# Designing a nanobody against a DjlA domain protein

The target is a co-chaperone DjlA N-terminal domain-containing protein from Halomonadaceae.

Target sequence: MSMMASLQRWINEVSDSGSVAAEPDLRLATAVLLCEVVRADYQVEEVELQLMREQLSKQFQLDGEQLDELMNLAREEAESAVDHHRFVRELRDHWGYEQRVGLVQQMWALSWSDGAKDALEEHRIRALADLLHVSHSDFVRTRMVEQNRAAAEGKERN

Starting nanobody, numbered sequentially along the chain: QVQLVEYGGGSVQAGGYLRLSCVASGSSSIFSFMGWYRQAPGKERELVASINYDGSIRYADSVKGRFTISRDNAKNTVYLQMNSLKPEDTAVYYCAAQELFRGGRSYWGQGTQVTVSS

In silico complex, binder last:
């Protein structure tokens, strides 16, 4: 079964429950935005991908096959989507504030996982936080929480 | 394909002013970072000012109080108002921008000459 067909069936099963309007797949939107952070610096590192898998599996209670399908589609959408901004809008419009703050914190955790961070990566997370309507104070707080956690694990970033 | 084009360079006397603009064409893109760099003959390229999509700004110390950066996100345009110009501001000024998506691709403009005569 192709990856596109598997995800389409999963989306259709949710919609076929009698929904009056198709709801966006917030798991896909989350995965696409995390994939964009992992793709920073024009390269994807395995340690970042592994942490992203752990985050999504825990957050959405996915088994390995569901997670693999989600990860593959998210990568394809991150590479080829015509309107990446729609994933931000879907999360902003359908998630509560604390969930959006949690996503920004997940982005910081990914940013620190490879031991390297630069000003360009911070600019992207800052712009995403603004588009998600996360306050500046929570943006700074989540950055500090994850920076401190990485430092305690012996992963220092400049 | 995204292209950055600078406008507004030229020659002025010390104490004068110029306004630079830079337009990112090809542009349904969102830019997380837009900014201005400059390079004088024989010197390294240096950051002059930058502005993030959320409006946060940084200036080089040498231009604080004299230069003002702003952006229009709907037009993908960044501006640099340069007041109280000094001969040491003479340089080629380059626009730079980073896409939010597509792995955070960065782009540079061709540069525009600013010359400040004493």
């Amino acid at each position: 079964m192709s990856m596109m067909a598997s995800l389409q069936r999963w989306i259709n099963e949710v919609s076929d429950s009698g929904s009056v309007a198709a709801e966006p797949d917030l798991r896909l939107a989350t995965a696409v935005l995390l994939c964009e952070v992992v793709r920073a610096d024009y390269q994807v590192e395995e340690v970042e991908l592994q942490l992203m898998r752990e985050q999504l599996s825990k957050q959405f209670q996915l088994d390995g096959e569901q997670l693999d399908e989600l990860m593959n589609l998210a990568r394809e959408e991150a590479e080829s989507a015509v309107d990446h901004h729609r994933f931000v809008r879907e999360l902003r419009d359908h998630w509560g504030y604390e969930q959006r703050v949690g996503l920004v914190q997940q982005m910081w955790a990914l940013s620190w996982s490879d031991g390297a961070k630069d000003a360009l990566e911070e600019h992207r997370i800052r712009a995403l936080a603004d588009l998600l309507h996360v306050s500046h104070s929570d943006f700074v707080r989540t950055r500090m929480v994850e920076q401190n956690r990485a430092a305690a694990e012996g992963k220092e970033r400049n | 394909q995204v292209q950055l084009v600078e406008y507004g360079g030229g020659s002025v006397q010390a104490g004068g002013y110029l306004r630079l603009s830079c337009v990112a064409s090809g542009s349904s893109s969102i830019f997380s970072f837009m900014g201005w760099y400059r390079q004088a003959p024989g010197k390294e390229r240096e950051l002059v000012a930058s502005i993030n999509y959320d409006g946060s700004i940084r200036y080089a110390d040498s231009v604080k109080g004299r230069f003002t950066i702003s952006r229009d996100n709907a037009k993908n345009t960044v501006y640099l108002q340069m007041n109280s110009l000094k001969p040491e501001d003479t340089a080629v000024y380059y626009c730079a921008a980073q896409e939010l998506f597509r792995g955070g691709r960065s782009y540079w403009g061709q540069g525009t000459q600013v010359t400040v005569s004493s």

Every structure and binding effect here is a computer prediction, not a measurement.

## Round 1

F33I and L100V shrink two hydrophobic binder residues. Phe33, in CDR1, touches target His123. Leu100, in CDR3, contacts target Arg124, Ala127 and Leu128.

The variant is a better predicted binder and becomes the parent sequence. Ile33 still touches His123, while Val100 keeps a backbone hydrogen bond to Arg124 but packs only against Leu128. Binder Phe101 now reaches target Leu33, so the smaller side chains may let CDR3 settle more snugly.

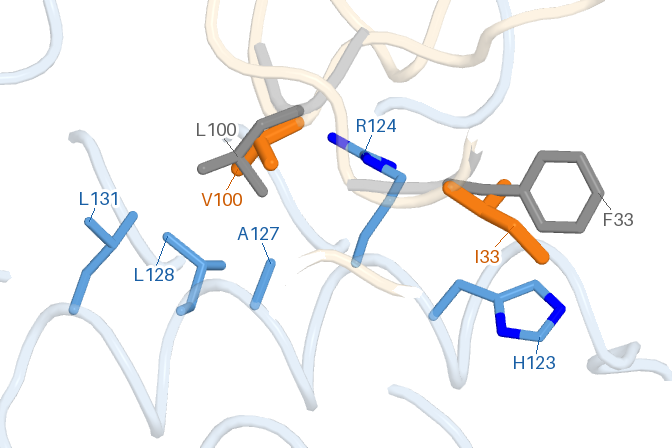
L100V and F33I near target His123, Arg124 and Leu128, with old side chains gray, new ones orange and target residues blue. In every panel, a dashed line is a polar contact in that particular model; the description keeps to bonds found in a majority of the models.

## Round 2

Next come S32E, Q98D and R102A. Binder Ser32 touches target His123 and Arg124, Gln98 touches Leu120 and Arg124, and Arg102 lies against His84.

A large predicted loss follows, with no reliable placement of the nanobody. Burying new carboxylates and giving up the His84 contact could both be costly.

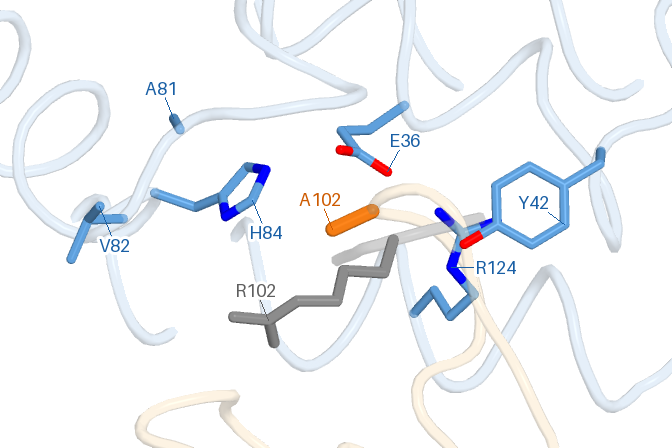
R102A overlaid on the parent's pose, near target Glu36 and His84.

## Round 3

S32E returns with Q98S, again changing the binder residues that sit against target Leu120, His123 and Arg124.

This is a far poorer predicted binder, and its pose shifts. Glu32 hydrogen-bonds to target His85, Ser98 only grazes the surface, and binder Ile30 leaves target His85 and Leu131. New contacts form elsewhere but apparently cannot compensate.

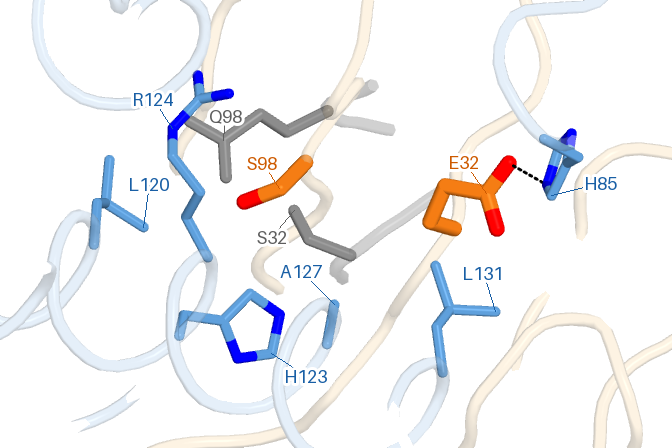
S32E and Q98S with target His85, Leu120, His123 and Arg124.

## Round 4

V100Y and F101I alter CDR3. Val100 rests on target Leu128, and Phe101 contacts target Leu33, Glu36, His84 and Leu128.

Predicted binding falls sharply, and no dependable pose emerges. Tyrosine may crowd position 100, while isoleucine may fill the ring's space poorly.

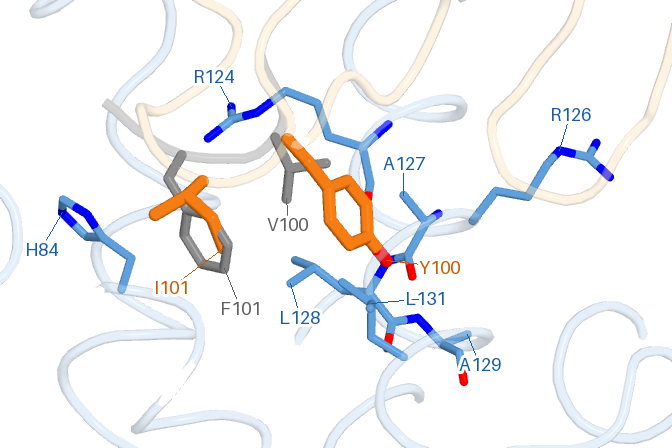
F101I and V100Y overlaid on the parent's pose, near target His84 and Leu128.

## Round 5

Y53K, V100T and F101A replace CDR2's Tyr53, which touches target Ala127, Asp130 and Leu131, and both CDR3 residues lying on target Leu128.

The predicted loss is large and the pose uncertain. Each mutation removes aromatic or nonpolar surface, probably leaving the target's leucines poorly covered.

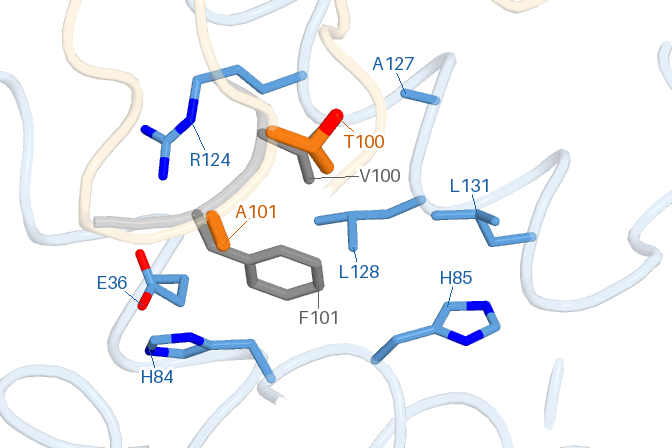
F101A and V100T overlaid on the parent's pose, near target His84, Leu128 and Leu131.

## Round 6

Y53R is paired with G103N. Tyr53 rests on the target helix around Ala127, and Gly103's backbone hydrogen-bonds to target Glu36 and Asp41.

The result is a much poorer predicted binder with no trustworthy pose. Arginine may suit Ala127 and Leu131 less than a ring does, or asparagine may crowd the close backbone approach.

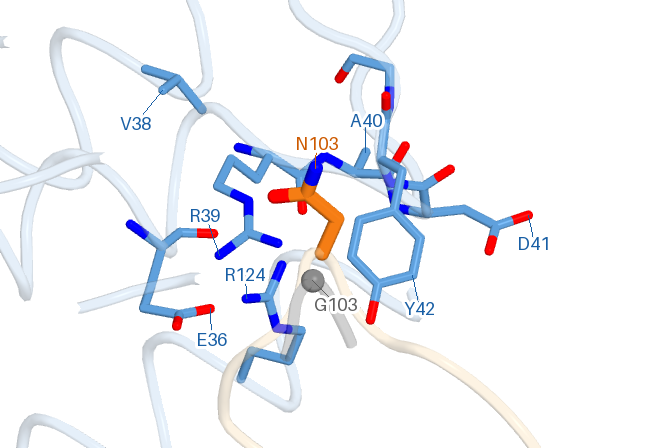
G103N overlaid on the parent's pose, near target Glu36 and Asp41.

## Round 7

R102G and G104A move a glycine within CDR3. Arg102 touches target His84 and hydrogen-bonds through its backbone to Glu36, while Gly104 just brushes target Arg124.

This pair brings a predicted loss. Gly102 keeps the hydrogen bond but loses His84, and Ala104 packs against Arg124. The added methyl probably does not make up for the missing arginine side chain.

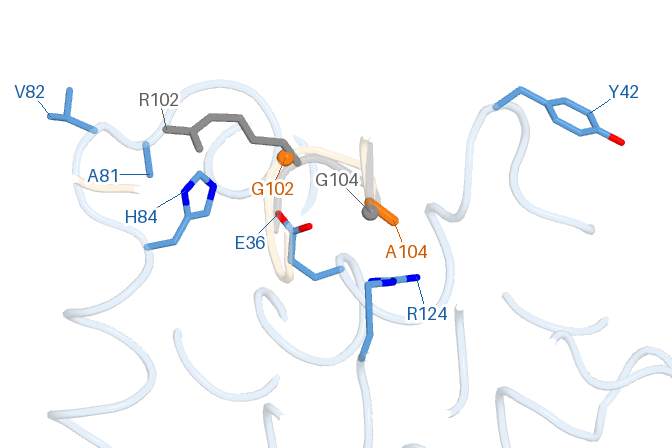
R102G and G104A with target Glu36, His84 and Arg124.

## Round 8

S32R and S56N replace two binder serines. Ser32 contacts target His123 and Arg124, while Ser56, in CDR2, scarcely reaches target Arg126.

A steep predicted loss results, without a credible pose. Arg32 might be repelled by Arg124, but Asn56 could also contribute.

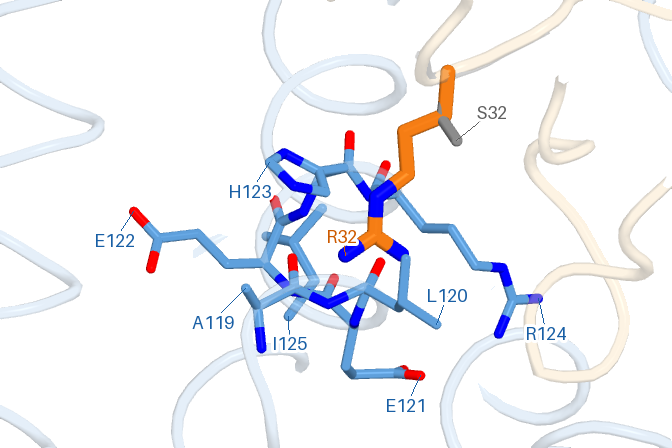
S32R overlaid on the parent's pose, near target His123 and Arg124.

## Round 9

I30A, I33V and F101L trim three binder side chains. Ile30 touches target His85 and Leu131, Ile33 touches His123, and Phe101 sits among the target's Leu33, Glu36, His84 and Leu128.

The variant is a far poorer predicted binder, and its placement is unreliable. All three stay nonpolar, which suggests that size and shape matter too.

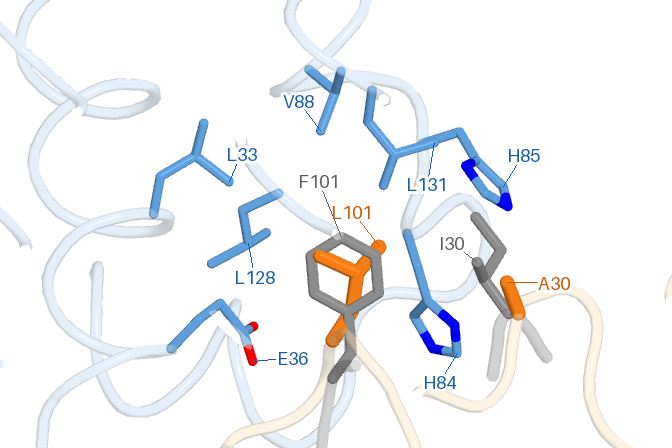
F101L and I30A with target His84, His85, Leu128 and Leu131.

## Round 10

S32I, G103A and G104R enlarge three small binder residues. Ser32 touches target His123 and Arg124, Gly103 hydrogen-bonds to Glu36 and Asp41, and Gly104 grazes Arg124.

The combination gives a predicted gain and becomes the parent sequence. Ile32 additionally reaches target Leu120. Ala103 keeps the Glu36 hydrogen bond and packs against Glu36 and Arg124. Arg104 touches target Ala40 and forms a salt bridge with Glu45, despite the like charge of target Arg75 nearby. Elsewhere, binder Ile33 moves from His123 to Leu120, and Ser28's backbone bonds to target His85.

Added nonpolar packing and charge pairing plausibly both help, but no mutation can be credited alone.

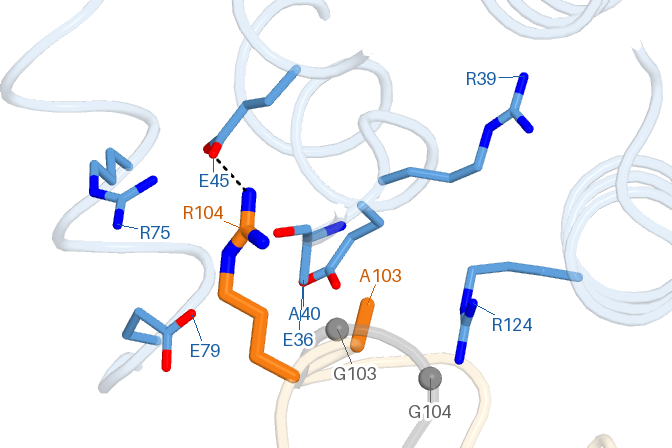
G103A and G104R with target Glu36, Ala40, Glu45, Arg75 and Arg124.

## Round 11

I30L, Y53S and V100G span all three CDRs. Ile30 touches target Leu131, Tyr53 packs against Arg126 and Ala127 and hydrogen-bonds to Asp130, and Val100 covers Ala127 and Leu128.

The predicted loss is severe, with no settled pose. Serine and glycine probably leave much of this helix face bare.

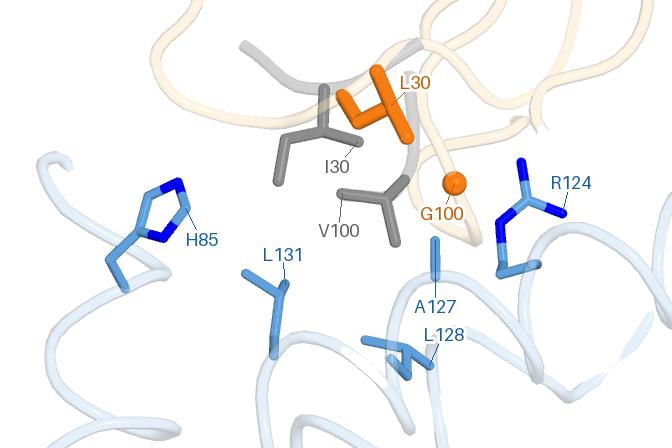
V100G and I30L overlaid on the parent's pose, near target Ala127, Leu128 and Leu131.

## Round 12

This round tests I33A, Y53N and F101H. Ile33 touches target Leu120, and Tyr53 bonds to Asp130. Phe101 now contacts target Glu36, His84, His85, Val88, Leu128 and Leu131.

The design is a much poorer predicted binder, with an uncertain pose. Histidine keeps a ring but may be too polar for this pocket, and the other mutations also remove bulk.

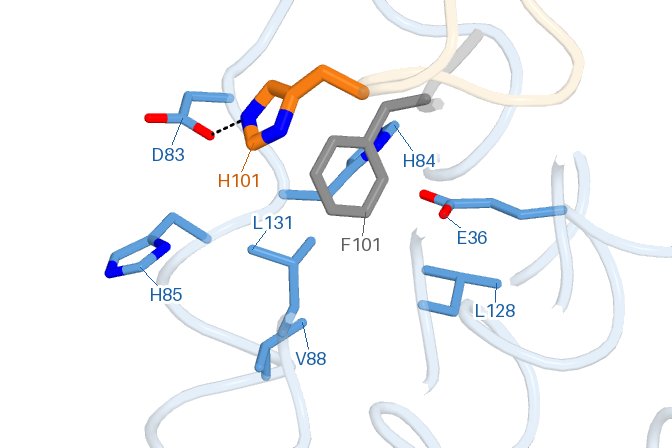
F101H with target His84, His85, Val88, Leu128 and Leu131.

## Round 13

I32Q accompanies S56N. Ile32 lies against target Leu120, His123 and Arg124, while Ser56 is in marginal contact with His123.

Predicted binding drops steeply, and no reliable pose is found. Glutamine may cover Leu120 poorly. However, round 8 also included S56N, so that mutation could explain both losses.

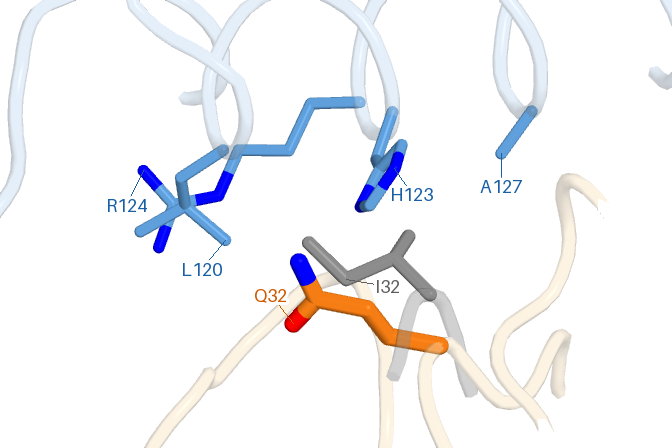
I32Q with target Leu120, His123 and Arg124.

## Round 14

The mutations are I33L, D54P and R104H. Ile33 touches target Leu120, while binder Asp54 and Arg104 form salt bridges with target Arg126 and Glu45, respectively.

A large predicted loss follows. Leu33 keeps its contact, Pro54 packs against His123 and Arg126, and His104 hydrogen-bonds to target Arg39 and Glu79. Both salt bridges disappear, which is a likely cause, although proline could also strain CDR2.

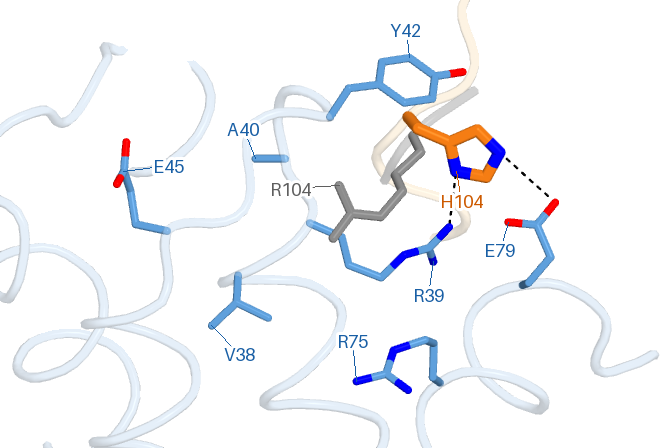
R104H with target Arg39, Glu45, Arg75 and Glu79.

## Round 15

I32S, V100I and A103R change three binder residues around target Arg124. Ile32 also touches target Leu120 and His123, Val100 touches Ala127 and Leu128, and Ala103 touches Glu36.

This yields a far poorer predicted binder that cannot be placed with confidence. Serine served at position 32 in earlier parents, so crowding at 100 or 103, or repulsion between Arg103 and Arg124, seems more likely.

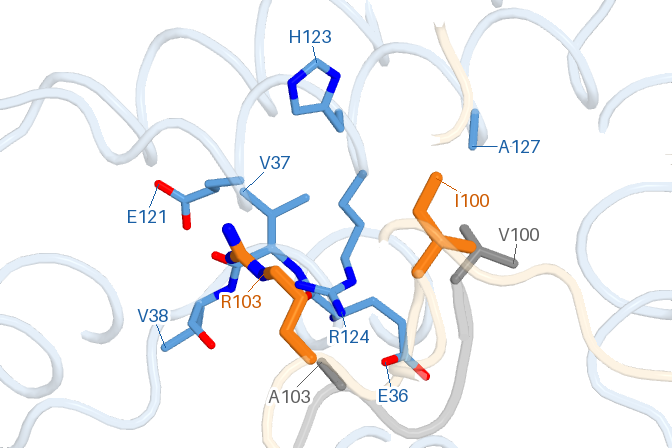
A103R and V100I overlaid on the parent's pose, near target Glu36 and Arg124.

## Round 16

V100L and A103G restore starting residues, alongside R104P. Val100 covers target Ala127 and Leu128, Ala103 sits against Glu36 and Arg124, and Arg104 pairs with Glu45.

The predicted loss is large. Leu100 adds packing against Arg124, Gly103 retains only its Glu36 hydrogen bond, and Pro104 lies along the target loop from Arg39 to Tyr42. The Glu45 salt bridge is gone, as is binder Asp54's with Arg126, and these losses may account for the decline.

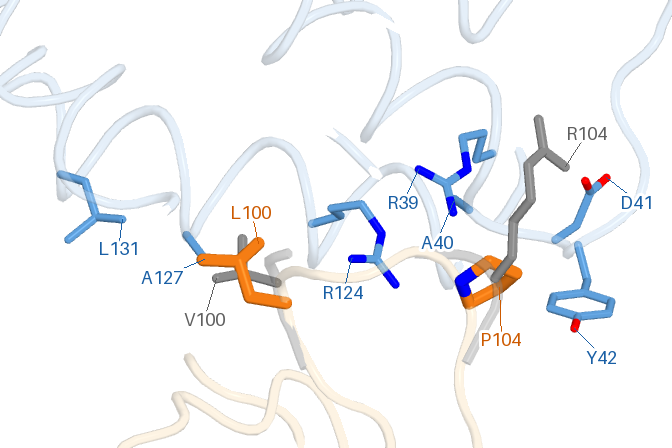
V100L and R104P with target Arg39, Ala40, Tyr42, Arg124 and Ala127.

## What the target wants

The best design comes from round 10 and carries S32I, F33I, L100V, G103A and G104R. It is a far better predicted binder than the start, with a confidently modelled interface.

Final sequence: QVQLVEYGGGSVQAGGYLRLSCVASGSSSIFIIMGWYRQAPGKERELVASINYDGSIRYADSVKGRFTISRDNAKNTVYLQMNSLKPEDTAVYYCAAQEVFRARRSYWGQGTQVTVSS

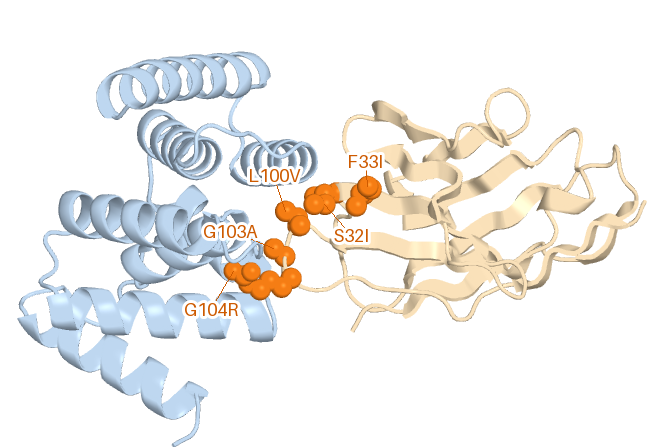
The final complex, with the target pale blue, the binder pale orange and side chains that differ from the start as orange spheres.

The predictions favor nonpolar coverage of the target helix from Leu120 to Leu131. On the binder, that means isoleucines at 30, 32 and 33, a compact valine at 100, and phenylalanine at 101, in the pocket between target His84 and Leu128. Tyr53 combines ring packing with a hydrogen bond to target Asp130.

Around this core, they favor binder Asp54 opposite target Arg126, Arg104 opposite Glu45, and Arg102 against His84. A small residue at 103 appears to suit the close approach of CDR3's backbone to target Glu36.

Designs fare poorly in prediction when they replace Tyr53 or Phe101, put a charged or long polar side chain at 32, enlarge position 103 beyond alanine, or break the salt bridges. Because every round changes several residues, these preferences are inferred from combinations.